Client: The target is an ArnR1-like winged helix-turn-helix domain-containing protein.

Target sequence: MDKQKVIIYQGRTSPFSPTCIEIMDYFLSYPDLYHTAMTVSLYLEKSSDSVKNCMNLLLKNSYLTKKLDSGHVYFITKENMEFWATDFKNHILNQHEIEKAKFS

Starting minibinder: MSRFFERRIERLSRFLSPEELEPFADAIFSLYREHFSEAFAAARRSRSSEEALREARRARRAFYARLEAIFDRFAERLRR

Co-folded model of the target and the binder:
Amino acid sequence: MDKQKVIIYQGRTSPFSPTCIEIMDYFLSYPDLYHTAMTVSLYLEKSSDSVKNCMNLLLKNSYLTKKLDSGHVYFITKENMEFWATDFKNHILNQHEIEKAKFS
Amino acid sequence: MSRFFERRIERLSRFLSPEELEPFADAIFSLYREHFSEAFAAARRSRSSEEALREARRARRAFYARLEAIFDRFAERLRR
Repeated sequence: MDKQKVIIYQGRTSPFSPTCIEIMDYFLSYPDLYHTAMTVSLYLEKSSDSVKNCMNLLLKNSYLTKKLDSGHVYFITKENMEFWATDFKNHILNQHEIEKAKFS
Repeated sequence: MSRFFERRIERLSRFLSPEELEPFADAIFSLYREHFSEAFAAARRSRSSEEALREARRARRAFYARLEAIFDRFAERLRR
């Protein structure tokens, strides 16, 4: 059994980075609005490139939805929120499994 | 303010016992779902953009207050 796979997976392209979490907190607070990487970056006071990369990662994981015929406009749906809340819960639980692996 | 909560969640998750970790994860799960539901309902009830923004700020403050309450509930035992 390879215990290192779990640790390596979490350390690479995690959608639970501090910036990704801040972005999700923002979308969850304003769920009736459409947002761009520019408007989100201005609100969070972070670089537009950093926010754009995080928003695309969140899109790839189904935590955000992109408006199909509008350039770079994102929004959150109830389904996106459900996936996020579920996966964030599992992320918390997985932190405990990582700690157990360290002590074995 | 919100940038520090992520680190606090991760830190607390590492120190909680197995019996406390599941309730903690469940509390965070419920918080996100309830926050979204309330923020969305408040936006739908609002009669103007100004009212919608005011209600969204109120909901966001409530979210962080509830998050702090969760942290206090579960971190209290670590101080002893």

Consultant: All structures and binding outcomes discussed here are computed, not measured.

Client: The first candidate changes binder arginine 14 to lysine and aspartate 26 to tyrosine. What happens?

Consultant: Predicted binding is greatly reduced. Binder Arg14 and Asp26 originally form salt bridges with target Glu99 and Lys89, respectively. Lysine keeps its charge with less reach, while tyrosine is neutral, so either bridge could suffer. The candidate cannot be placed reliably, so this remains an inference.

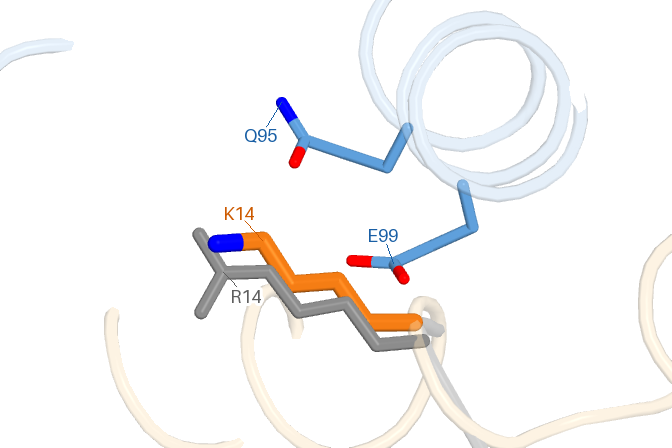
Binder arginine 14 to lysine, overlaid on the earlier pose, with the old side chain gray, the new one orange, and target Gln95 and Glu99 blue. Throughout, dashed lines are the polar contacts of just the one model drawn; only those that persist from model to model count as bonds in the text.

Client: What about phenylalanine 29 to arginine with arginine 60 to threonine?

Consultant: This pair is computed to be highly unfavorable. In the incumbent, still the starting design, Phe29 on helix 2 rests against target Ala85, Thr86 and Lys89, and Arg60 on helix 3 hydrogen-bonds to target Ser29. The new arrangement is uncertain, but arginine might repel that lysine, and threonine might fall short of the serine.

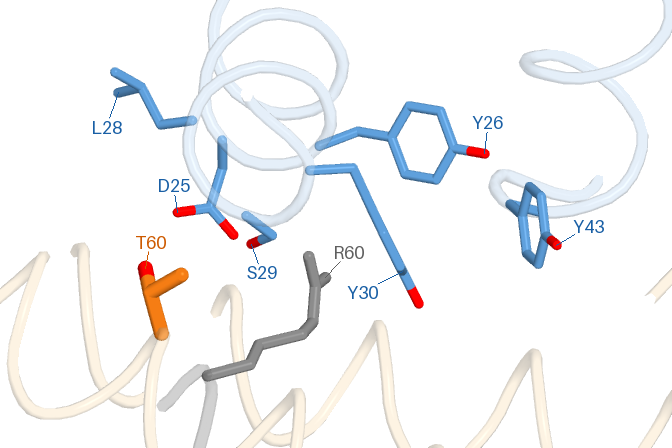
Binder arginine 60 to threonine, near target Ser29, Tyr30 and Tyr43.

Client: And serine 13 to lysine with phenylalanine 24 to valine?

Consultant: They are predicted to weaken binding sharply. Binder Ser13 lies against target Gln95, whereas lysine only grazes target Ile92. Binder Phe24 meets that isoleucine, but the smaller valine makes no lasting contact. Target Phe88 also trades binder Ile9 for Phe5. Lost hydrophobic packing is plausible, though either substitution could be responsible.

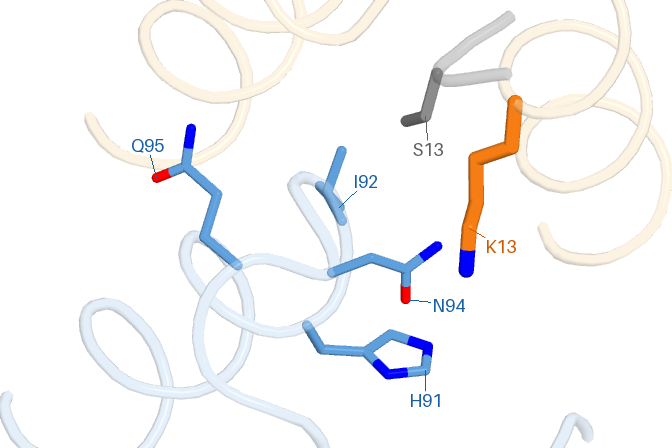
Binder serine 13 to lysine, near target Ile92 and Gln95.

Client: How do glutamate 22 to aspartate and tyrosine 32 to tryptophan fare in the binder?

Consultant: Predicted binding falls steeply. Binder Glu22 only brushes target Leu93, while binder Tyr32 nestles against target Leu28, Trp84 and Phe88. Tryptophan may be too bulky for that hydrophobic patch, but there is no dependable pose to show it.

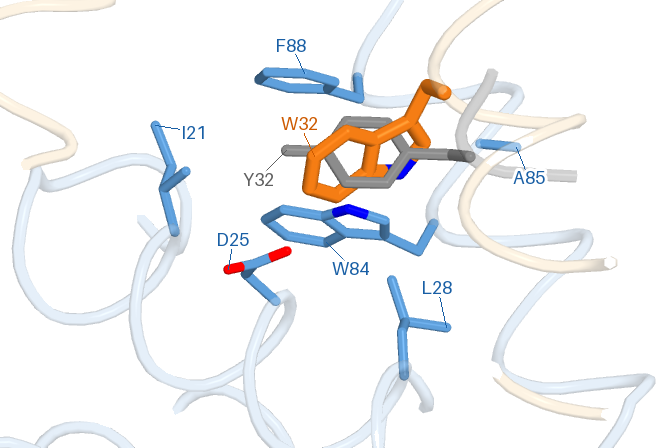
Binder tyrosine 32 to tryptophan, near target Leu28, Trp84 and Phe88.

Client: Suppose we change serine 2 to alanine and arginine 14 to valine?

Consultant: That is computed to be very unfavorable, with no trustworthy placement on the target. Binder Ser2 has no stable contact to lose, whereas valine cannot replace the bridge from binder Arg14 to target Glu99. Suspicion falls on position 14, although it is never changed alone.

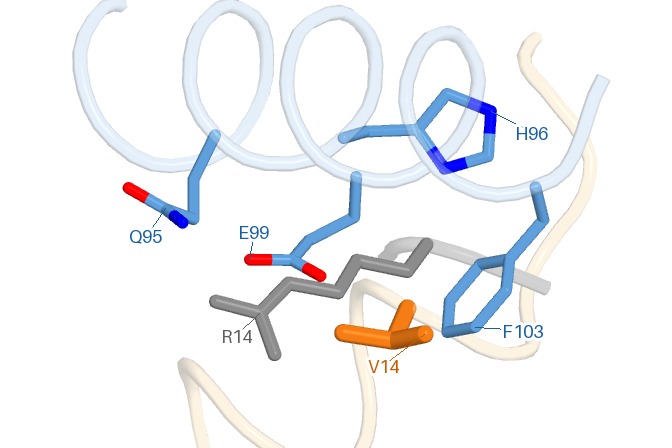
Binder arginine 14 to valine, near target His96, Glu99 and Phe103.

Client: What of alanine 56 to glycine and phenylalanine 63 to leucine, both on helix 3?

Consultant: Predicted binding is improved, and this candidate becomes the incumbent. Binder Ala56 leans on target Tyr30, which glycine only skims, and Leu63 keeps the phenylalanine's contact with target Asp25. Elsewhere, binder Ser2 gains a hydrogen bond to target Glu22 and binder Phe5 reaches target Phe88, while binder Ser13 and Ala43 lose contacts. Smaller side chains may let the binder settle differently, but the local contacts do not explain the gain.

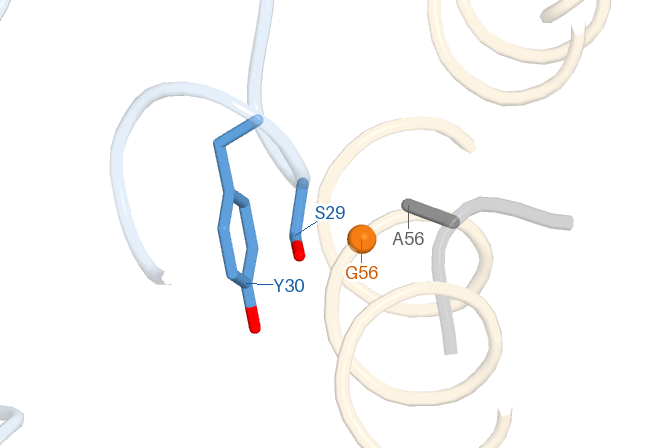
Binder alanine 56 to glycine, near target Ser29 and Tyr30.

Client: From there, what do leucine 16 to alanine and phenylalanine 36 to tryptophan do?

Consultant: Predicted binding is essentially unchanged, so the incumbent stays. Binder loop residue 16 keeps its backbone hydrogen bond to target His96, which apparently needs no leucine. Binder Trp36 covers target Leu28, Pro31, Lys78 and Met81 as phenylalanine does, but misses Thr77. The larger ring seems tolerated.

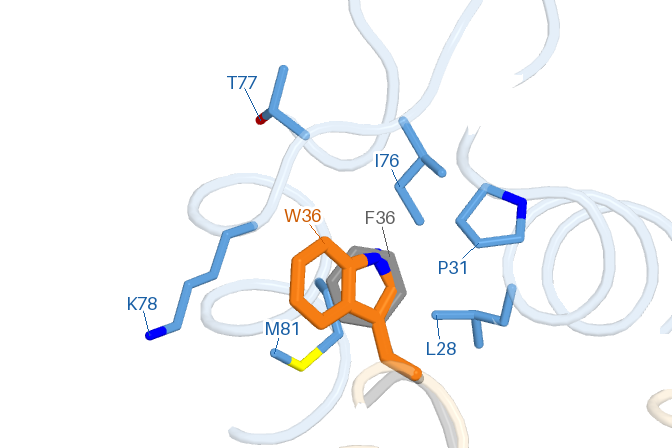
Binder phenylalanine 36 to tryptophan, near target Leu28, Pro31, Lys78 and Met81.

Client: How about leucine 21 to glutamate, alanine 39 to leucine and arginine 60 to glycine?

Consultant: Together they are predicted to weaken binding severely. In the incumbent, Leu21 touches target Leu93 and His96, Ala39 sits against target Ser29 and Pro31, and Arg60 now forms a salt bridge with target Glu22. Burying a charge, crowding a small site or losing the bridge could each hurt; the candidate's pose is too uncertain to say which.

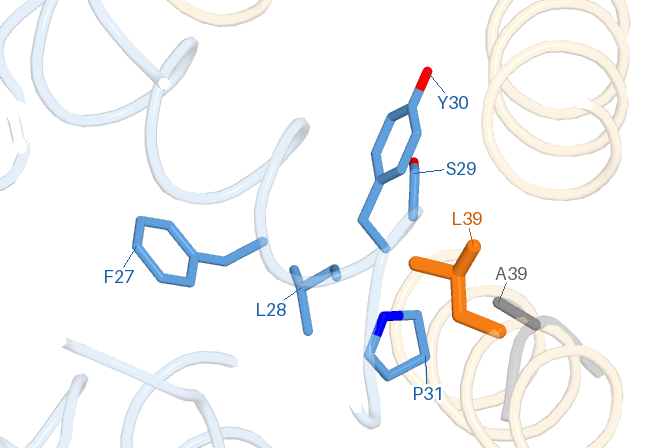
Binder alanine 39 to leucine, overlaid on the earlier pose, near target Ser29 and Pro31.

Client: And proline 18 to leucine, leucine 21 to isoleucine and phenylalanine 40 to leucine?

Consultant: These helix 2 substitutions are predicted to strengthen binding, and all are carried forward. Binder Leu18 touches target His96 more lightly than proline does, binder Ile21 keeps target His96 but loses Leu93, and binder Leu40 preserves contact with target Pro31 and Asp32. On helix 1, binder Ser13 gains packing against target Glu99 and binder Arg14 regains its bridge there, though binder Ser2, Glu6 and Ile9 give up some interactions. That shift may help, but no single substitution can be credited.

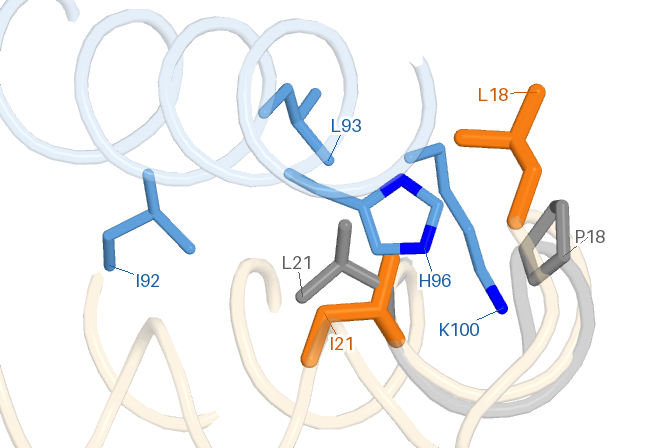
Binder leucine 21 to isoleucine and proline 18 to leucine, near target Leu93, His96 and Lys100.

Client: What follows from methionine 1 to glutamine and phenylalanine 5 to isoleucine?

Consultant: The computed effect is about neutral, and neither is kept. Binder residue 1 has no steady partner either way. Binder Ile5 retains target Ile21 but loses the ring's contact with target Phe88. Binder Ile9 picks up that phenylalanine, perhaps compensating.

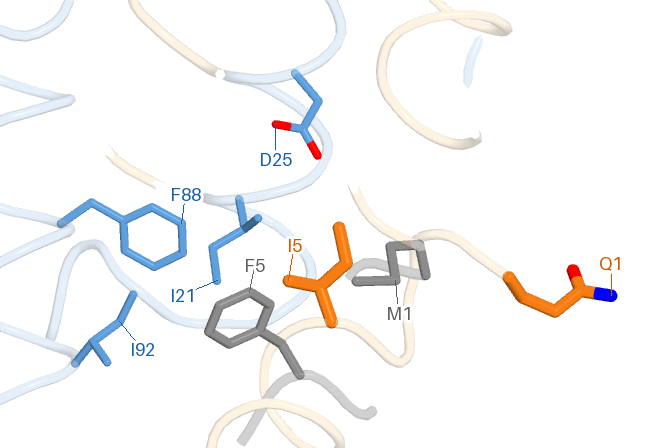
Binder phenylalanine 5 to isoleucine and methionine 1 to glutamine, with target Ile21 and Phe88.

Client: What about serine 2 to glycine with phenylalanine 36 to tyrosine?

Consultant: Predicted binding holds roughly level, leaving the incumbent in place. Binder Tyr36 keeps the ring's packing and adds a hydrogen bond to the backbone of target Lys78. Binder Gly2 largely gives up serine's contacts with target Ile21 and Glu22. These effects may cancel, or both may be small.

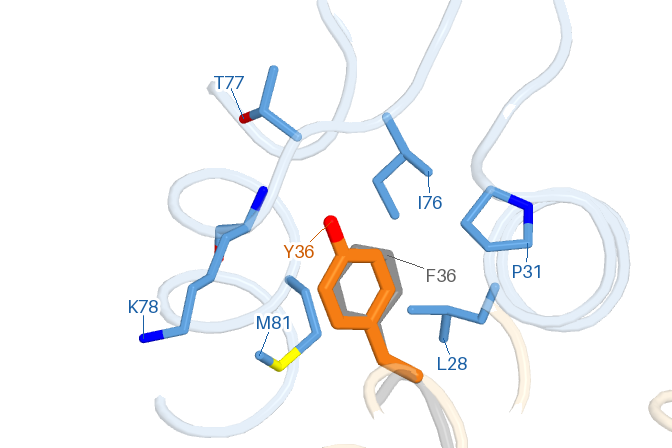
Binder phenylalanine 36 to tyrosine, near target Pro31, Thr77 and Lys78.

Client: And glutamate 10 to aspartate with alanine 39 to valine?

Consultant: The pair is computed to be unfavorable and is dropped. Binder Asp10 remains close to the like charge of target Glu99 but loses glutamate's packing there. Binder Val39 still meets target Ser29 and Pro31, while binder Ile9 loses target Ile92. Both new residues suit helices less well, which may contribute.

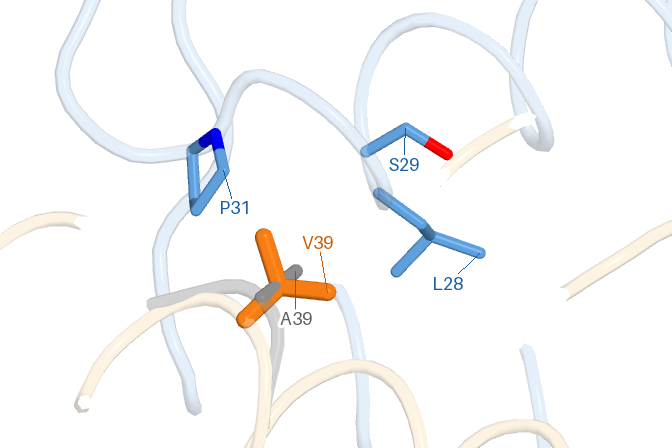
Binder alanine 39 to valine, near target Leu28, Ser29 and Pro31.

Client: How do phenylalanine 29 to glutamate and alanine 52 to proline compare?

Consultant: Predicted binding is much the same, so neither is adopted. Binder Glu29 loses target Thr86, keeps Ala85 and Lys89, and adds a salt bridge to that lysine, which may offset the missing ring. Binder Pro52 contacts target Leu33 just as alanine does.

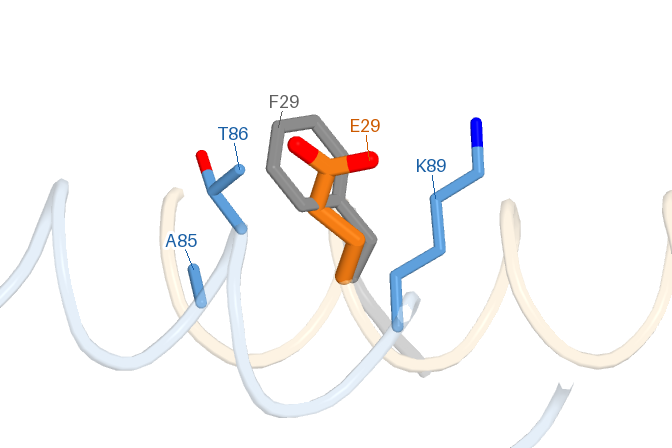
Binder phenylalanine 29 to glutamate, near target Ala85, Thr86 and Lys89.

Client: What if arginine 3 to glutamate joins serine 2 to glycine and phenylalanine 36 to tyrosine?

Consultant: No clear change in binding is predicted, and the incumbent stands. Binder Tyr36 again bonds to the backbone of target Lys78, and binder Glu3 rests on target Pro18, which arginine scarcely reaches. Target Glu22 gains backbone hydrogen bonds from binder Met1 and Gly2 but loses its bridge to binder Arg60, possibly an even trade.

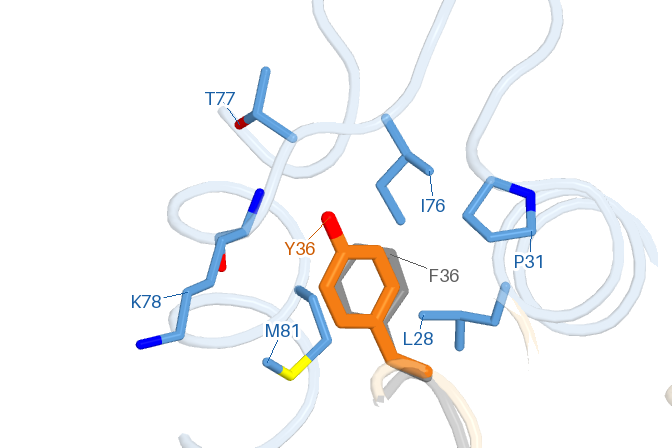
Binder phenylalanine 36 to tyrosine, near target Leu28, Lys78 and Met81.

Client: What about binder isoleucine 21 to methionine and tyrosine 32 to lysine?

Consultant: Predicted binding is effectively unchanged, and neither is retained. Binder Met21 keeps the contact with target His96. Binder Lys32 replaces tyrosine's hydrogen bond to target Asp25 with a salt bridge and still lies along target Leu28 and Phe88, though it loses Trp84. A long carbon chain with a charged tip may partly mimic tyrosine.

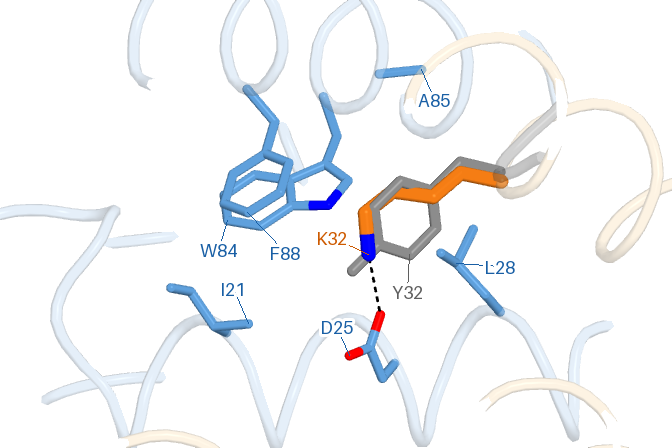
Binder tyrosine 32 to lysine, near target Asp25, Leu28, Trp84 and Phe88.

Client: And serine 2 to arginine, leucine 18 to glutamine and alanine 25 to glutamate?

Consultant: A large loss of binding is predicted. In the incumbent, Ser2 touches target Ile21 and Glu22, Leu18 grazes target Leu93 and His96, and Ala25 tucks against target Ile92 and Leu93. Glutamate on that hydrophobic surface is a likely culprit, but the substitutions come together and yield no reliable pose.

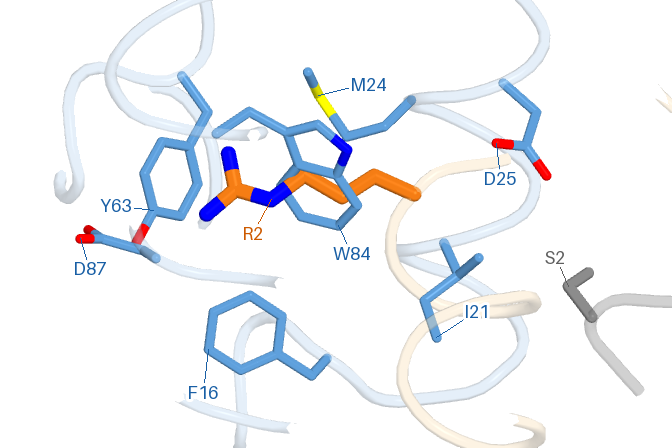
Binder serine 2 to arginine, overlaid on the earlier pose, near target Phe16, Ile21 and Asp25.

Client: Which design is best overall?

Consultant: The incumbent combining alanine 56 to glycine, phenylalanine 63 to leucine, proline 18 to leucine, leucine 21 to isoleucine and phenylalanine 40 to leucine. Its predicted binding is greatly improved over the start, and its interface is modelled with confidence.

Final sequence: MSRFFERRIERLSRFLSLEEIEPFADAIFSLYREHFSEALAAARRSRSSEEALREGRRARRALYARLEAIFDRFAERLRR

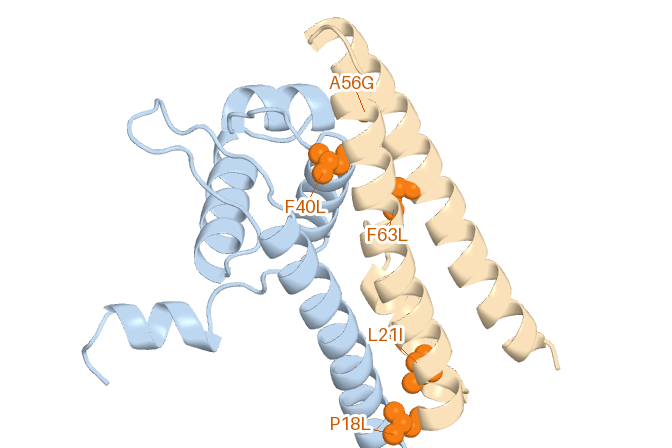
The final complex, with the target pale blue, the binder pale orange, and side chains that differ from the start as orange spheres.

Client: So what does this target want from a binder?

Consultant: The predictions favor a largely hydrophobic face on helix 2. Binder Phe24, Ala25 and Ile28 gather around target Ile92, binder Tyr32 covers target Leu28, Trp84 and Phe88, and an aromatic ring at position 36 meets target Pro31 and Met81. Around that face, they favor keeping binder Arg14, Asp26 and Arg60 opposite target Glu99, Lys89 and Glu22, respectively. Aliphatic side chains serve at binder positions 21, 40 and 63, and alanine at 25 and 39.

Charge seems tolerated where it finds a partner, as with binder Glu29 or Lys32. The predictions disfavor candidates with glutamate at binder position 21 or 25, valine at 24, arginine at 29, tryptophan at 32, extra bulk at 39, or a replacement for Arg14 or Arg60. Each of those comes with other substitutions, so the individual warnings remain inferences.